Mutating a nanobody against the RRM domain of human RNA exonuclease 5

Target sequence: GSIYLSGVSETFKEQLLQEPRLFLGLEAVILPKDLKSGKQKKYCFLKFKSFGSAQQALNILTGKDWKLKGRHALTPRHLH

Starting nanobody, numbered sequentially along the chain: QVQLQESGGGLVQAGGSLRLSCAASEHTGIYYGVGWFRQAPGKEREFVAAIYIAGGTTYYADSVKGRFTISRDNAKRTQYLQMSSLKPEDTAVYYCAAMVKNDGYEPTIYRIYWGQGTQVTVSS

Here is the predicted structure of the unmutated complex.
């Protein structure tokens, strides 16, 4: 299962590496770039091994400690 | 596809030292970050240490700060965990992990790879 997140920082990837509740179920992180500026966009997609792992991650990431905005999303085809 | 293999685990007395290694068997992608996790029997897997490749910044769990050191040989695509002043509570299976970027594509995609684990047992 995949989730969409907005409000992510430049260091979001490093923060994920330090959080086993998120990292253990994580398969991929997709970080689009703004084509004009070349800068990383402030949203991303996360692909998880299961819907359950995606739901757990969504609960954590939208909770009080992370305070991101996010939702379940279809797995993007270009992840293959 | 990246395959990771830990080595260097074993039995060591409290107060001793041990060095873990994690080597990649394939040479694809650009490593973004690498780390060590551990799991004791009946407990959830926990973060131990990480190194962010581009800047060399390191992160440690509070329980290992000052005792463990993560390092990386980028040419060998091998990370190390030097463990000192070992305690019985450090007993666990230690897993390495890597976050690896697919180069040259938009969007940027990082994929997560895990090793199979190596046992560390610290006797009192």

All structures and outcomes here are computed predictions, and none comes from a laboratory measurement.

1. In the binder's CDR3, Y110 rests against target K13 and L31 and shares a backbone hydrogen bond with V29. Does the Y110→G variant retain less predicted affinity than the starting design? Yes, it retains less. Glycine keeps the backbone bond but gives up both packing contacts, suggesting that the ring matters.

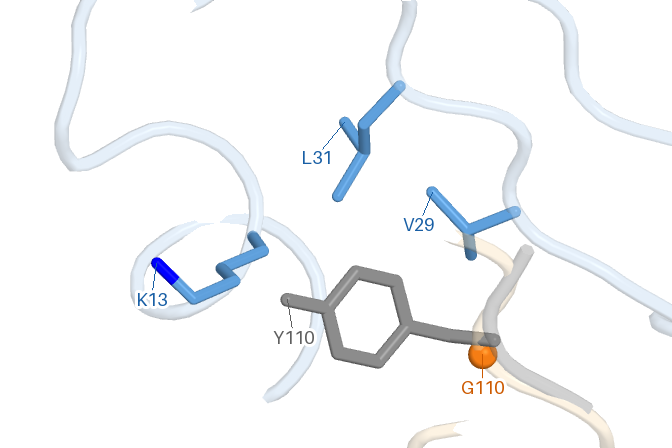
Y110→G beside target K13, V29 and L31, with the old side chain gray, the new residue orange and the target's residues blue. Each close-up shows one of several predicted models, with close polar atoms joined by dashes; the text follows the consensus of the predictions, so the two can differ.

2. Would Y110→N, which replaces the same ring with a small amide, make a weaker binder? Yes, a weaker one is predicted. Asparagine adds a second hydrogen bond to the backbone of target V29, which apparently cannot make up for the lost packing against K13 and L31.

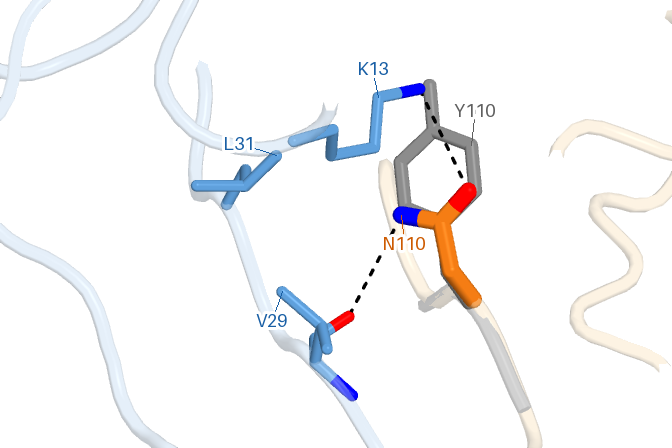
Y110→N beside target K13, V29 and L31.

3. Binder Y105, in CDR3, has no lasting contact with the target. Is Y105→E an improvement? Yes, predicted binding improves, and this becomes the best design so far. Glutamate makes no lasting contact either, and binder E106 loses a hydrogen bond to the backbone of target K33, so the contacts do not explain the gain. Longer-range attraction to the lysine-rich target is one possibility.

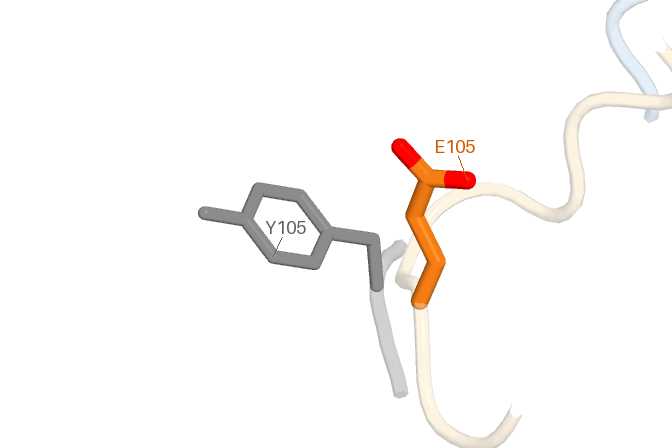
Y105→E, with no target residue near enough to be drawn.

4. Binder I112, late in CDR3, lies against target F23, L26 and E27 and pairs with the backbone of E27. What is the verdict on I112→Y? Neutral in the prediction, so isoleucine stays. Tyrosine keeps the pairing, touches target L16, L26, A28 and V29, and hydrogen-bonds to the backbone of K13. These gains may simply offset the packing lost at F23 and E27.

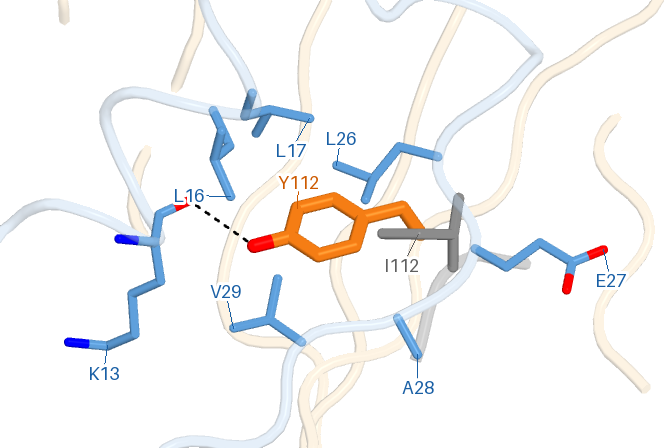
I112→Y among target K13, L16, L26, E27, A28 and V29.

5. Binder T108, in CDR3, touches the target's strand residue L31 and pairs with its backbone. Is binding lost with T108→R? Yes, predicted binding declines. Arginine keeps both interactions and reaches target P32 and K33, but binder Y32 and M99 lose their packing against target E14 and F23, respectively. Short, beta-branched threonine may suit this extended backbone better.

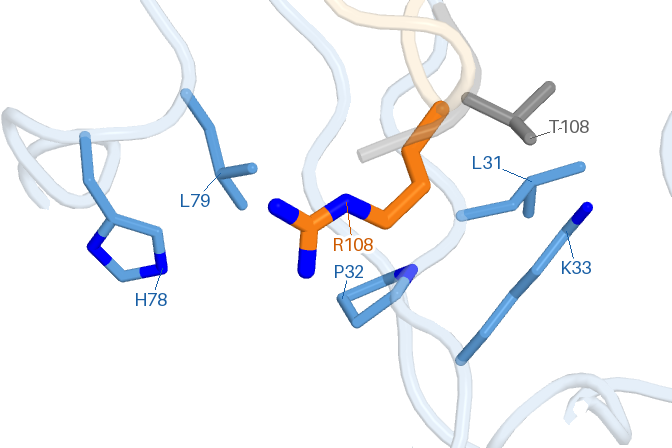
T108→R near target L31, P32 and K33.

6. Binder R111, in CDR3, only grazes target E27, A28 and H80. Does R111→H retain less affinity than the best design so far? No, it is predicted to retain about the same, and the mutation is not kept. Histidine still brushes E27 and A28, so arginine's full length and charge seem dispensable.

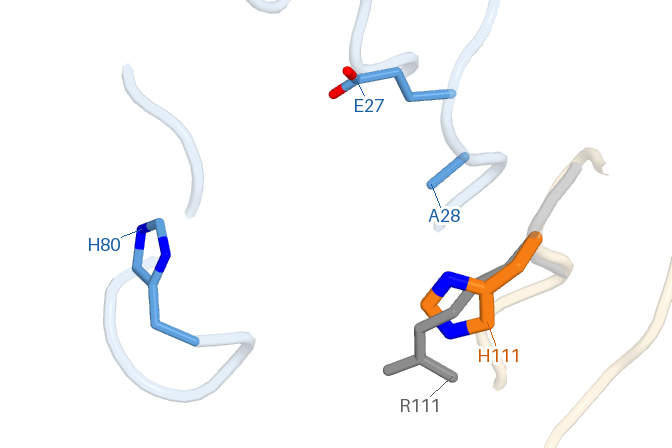
R111→H near target E27, A28 and H80.

7. I112→P puts proline where the binder meets target F23, L26 and E27. Is it an improvement over the best design so far? No, predicted binding is on par, and isoleucine remains. Proline, which has no amide hydrogen, loses the backbone bond to E27. It also leaves F23 but still touches L26 and E27, suggesting that this end of the pairing is forgiving.

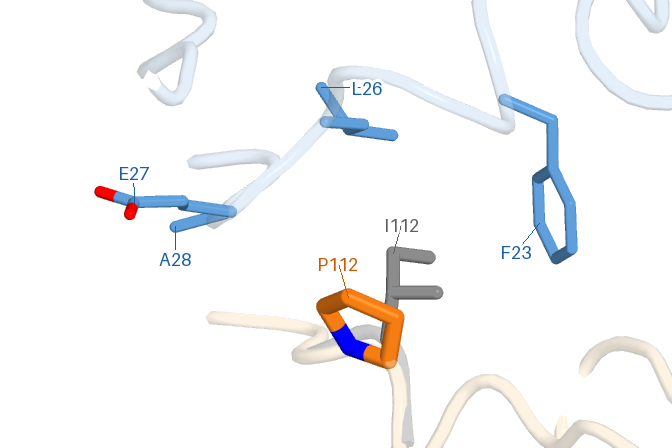
I112→P beside target F23, L26, E27 and A28.

8. Would R111→L, at the position that skims target E27, A28 and H80, make a weaker binder? Yes, the modelled binding is weaker. Leucine grazes E27 and A28 just as histidine does, so these contacts do not explain the difference. A position so loosely engaged may prefer a polar side chain that is comfortable in water.

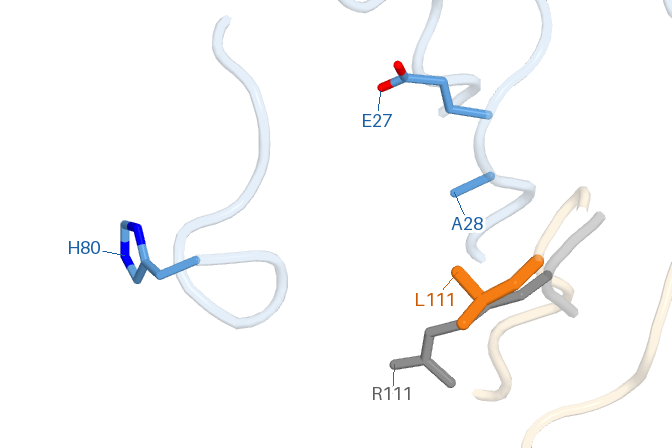
R111→L near target E27, A28 and H80.

9. Y110→R exchanges the ring lying against target K13 and L31 for a long, positive side chain. What is the verdict? Detrimental to predicted binding. Arginine keeps the L31 contact and the backbone bond to target V29, but neither it nor binder Y32 now packs against K13. A positive charge is probably a poorer neighbor for that lysine than an aromatic face.

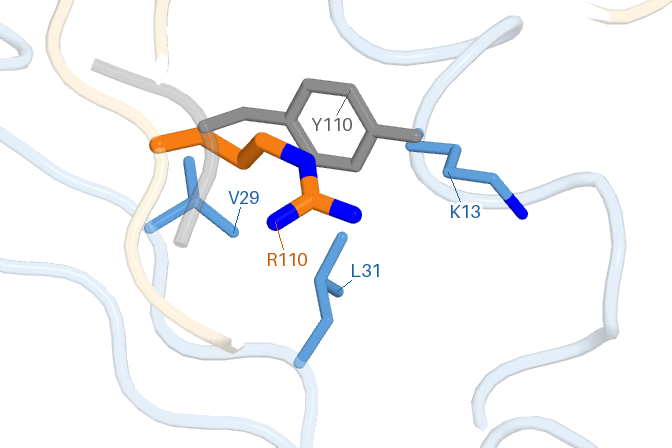
Y110→R beside target K13, V29 and L31.

10. Is binding lost with T108→M, which replaces the threonine paired with target L31? Yes, it is predicted to decline. Methionine keeps the backbone bond but shifts its packing to target I30 and P32, while binder I109 loses its own contact with I30. As with arginine, a long side chain without beta branching may unsettle the fit.

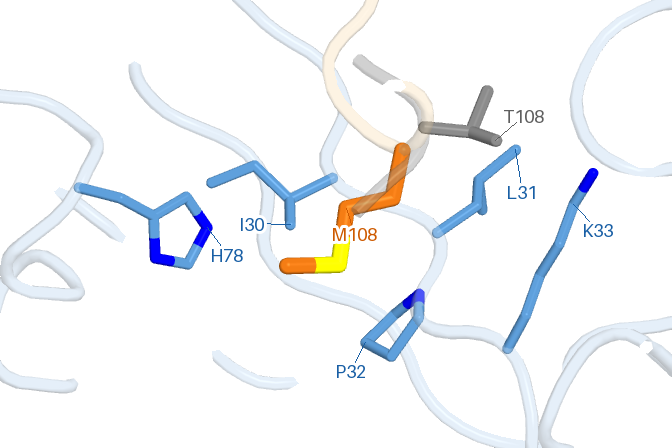
T108→M near target I30, L31, P32 and K33.

11. Binder G33, in CDR1, is only just in reach of target L17. Does G33→A retain less affinity than the best design so far? No, its computed affinity is about the same, and glycine stays. Alanine also only grazes L17. Binder F37 gains contact with L17 and binder Y52 bonds to the backbone of target E14, with no evident benefit.

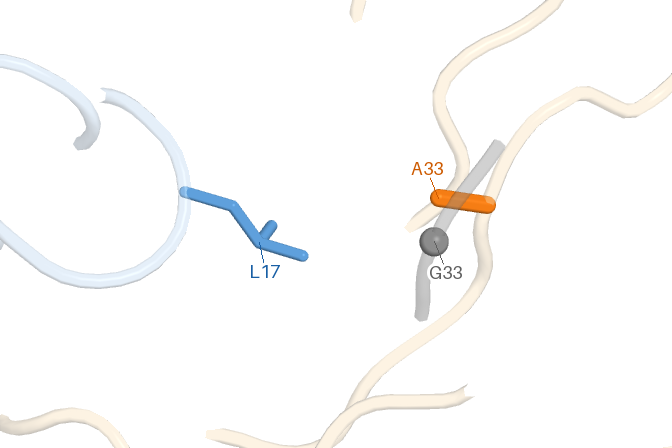
G33→A near target L17.

12. Binder I109, in CDR3, sits against the target's strand residue I30. Would I109→F make a weaker binder? Yes, a far weaker one in the prediction. Phenylalanine still touches I30, and the contacts do not account for so large a drop. A rigid ring may fit badly between binder T108 and Y110, which both pair with the target's backbone.

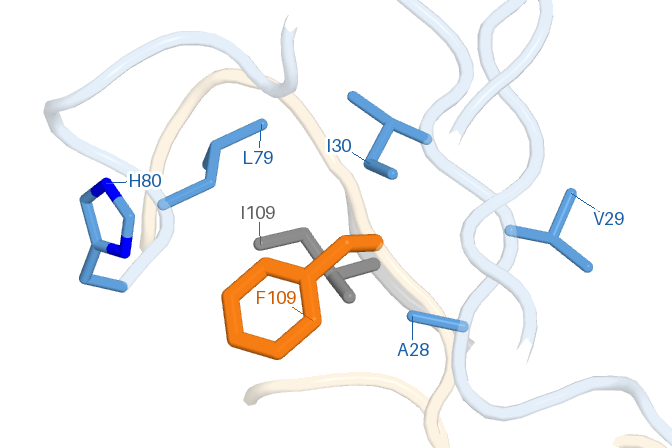
I109→F among target A28, V29, I30, L79 and H80.

13. Is I109→W, which brings a still larger ring to the contact with target I30, an improvement over the best design so far? No, it is a predicted step backward, though a smaller one than with phenylalanine. Tryptophan keeps I30 and reaches target A28 and T75, which may partly compensate for an awkward shape.

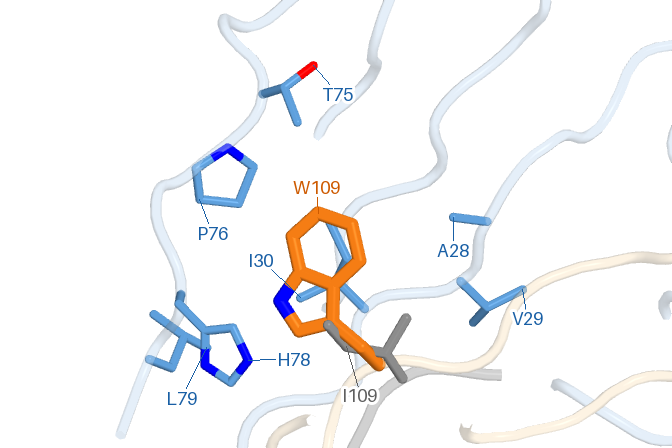
I109→W among target A28, I30, T75 and L79.

14. I109→V trims one carbon from the side chain resting on target I30. What is the verdict? Predicted to be neutral, so isoleucine is retained. Valine touches target I30 and L79. Taken with the two aromatic variants, this suggests a preference for compact, beta-branched hydrophobic residues, which suit a strand.

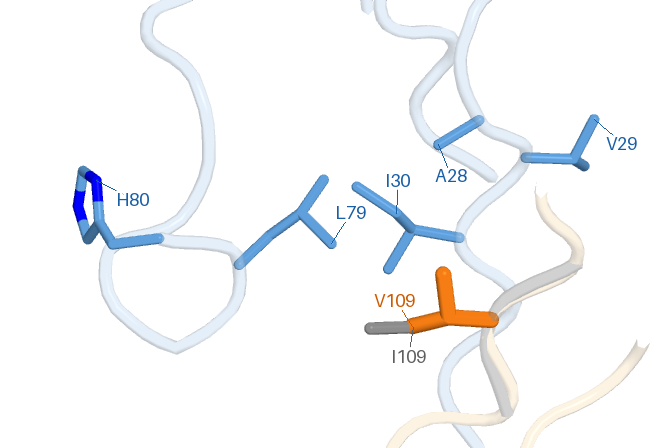
I109→V among target A28, V29, I30, L79 and H80.

15. Binder P107, in CDR3, leans on target I30 and L79. Is binding lost with P107→A? No, predicted binding increases, and the mutation joins Y105→E in the best design so far. Alanine only skims the target, but binder D103 gains a salt bridge with target K33, while binder Y32 and Y52 shift from target E14 to Q18. Removing proline's constraint may let the loop settle more favorably.

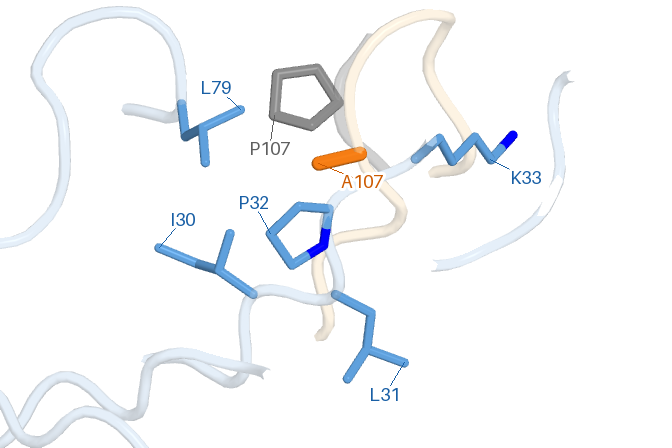
P107→A near target I30, L31, P32, K33 and L79.

16. Binder Y32, in CDR1, now lies against the target's helix residues L17 and Q18 and hydrogen-bonds to Q18. Does Y32→A retain less affinity than the best design so far? No, it is predicted to hold more, and the mutation is kept. Alanine makes no lasting contact, and a few neighboring contacts go too, but binder F47 gains target L17 and Q18, and binder F37 moves from target L24 to P20. The smaller residue may let these framework rings seat better.

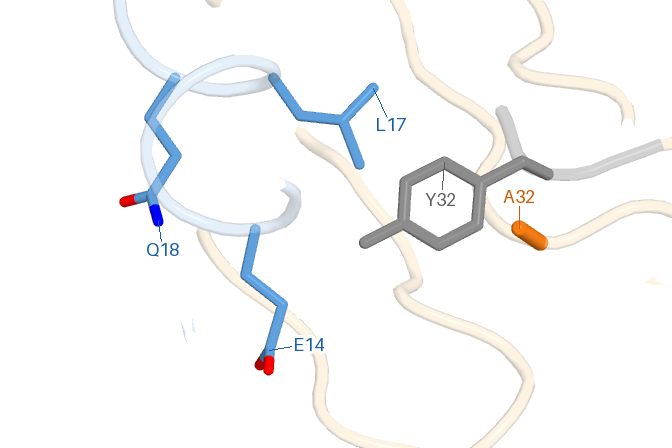
Y32→A near target E14, L17 and Q18.

The best design overall carries Y32→A, Y105→E and P107→A. Its interface is modelled with confidence, and it is predicted to bind far better than the starting nanobody.

Final sequence: QVQLQESGGGLVQAGGSLRLSCAASEHTGIYAGVGWFRQAPGKEREFVAAIYIAGGTTYYADSVKGRFTISRDNAKRTQYLQMSSLKPEDTAVYYCAAMVKNDGEEATIYRIYWGQGTQVTVSS

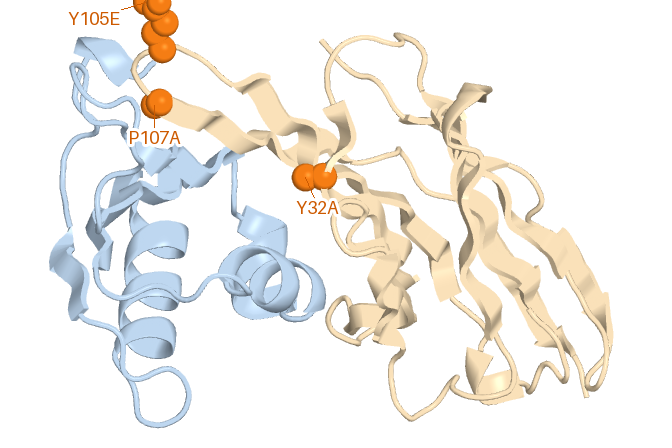
The final complex, with the target pale blue, the binder pale orange and the side chains that differ from the start as orange spheres.

The predictions favor a binder whose CDR3 runs along the target's strand, with backbone hydrogen bonds from binder E106, T108, Y110 and I112 to target K33, L31, V29 and E27, respectively. The middle of this stretch is the most selective. Position 108 favors threonine over the longer arginine or methionine. Position 109 wants isoleucine or valine against target I30, and fares poorly with tryptophan and especially phenylalanine. Position 110 favors tyrosine across target K13 and L31 over glycine, asparagine or arginine. Further along, 111 accepts polar arginine or histidine but not leucine, while 112 tolerates isoleucine, tyrosine or proline.

Beside the strand, the binder's framework aromatics F37, F47 and W114 cover the hydrophobic patch of target L17, P20, F23 and L24, and its CDR2 residues Y52 and Y59 meet target E14, although no variant tests these positions. Around this core, the predictions favor glutamate over tyrosine at binder position 105 and small alanines at 32 and 107, which appear to let other residues fit better. They give no support to enlarging a side chain merely to add contacts.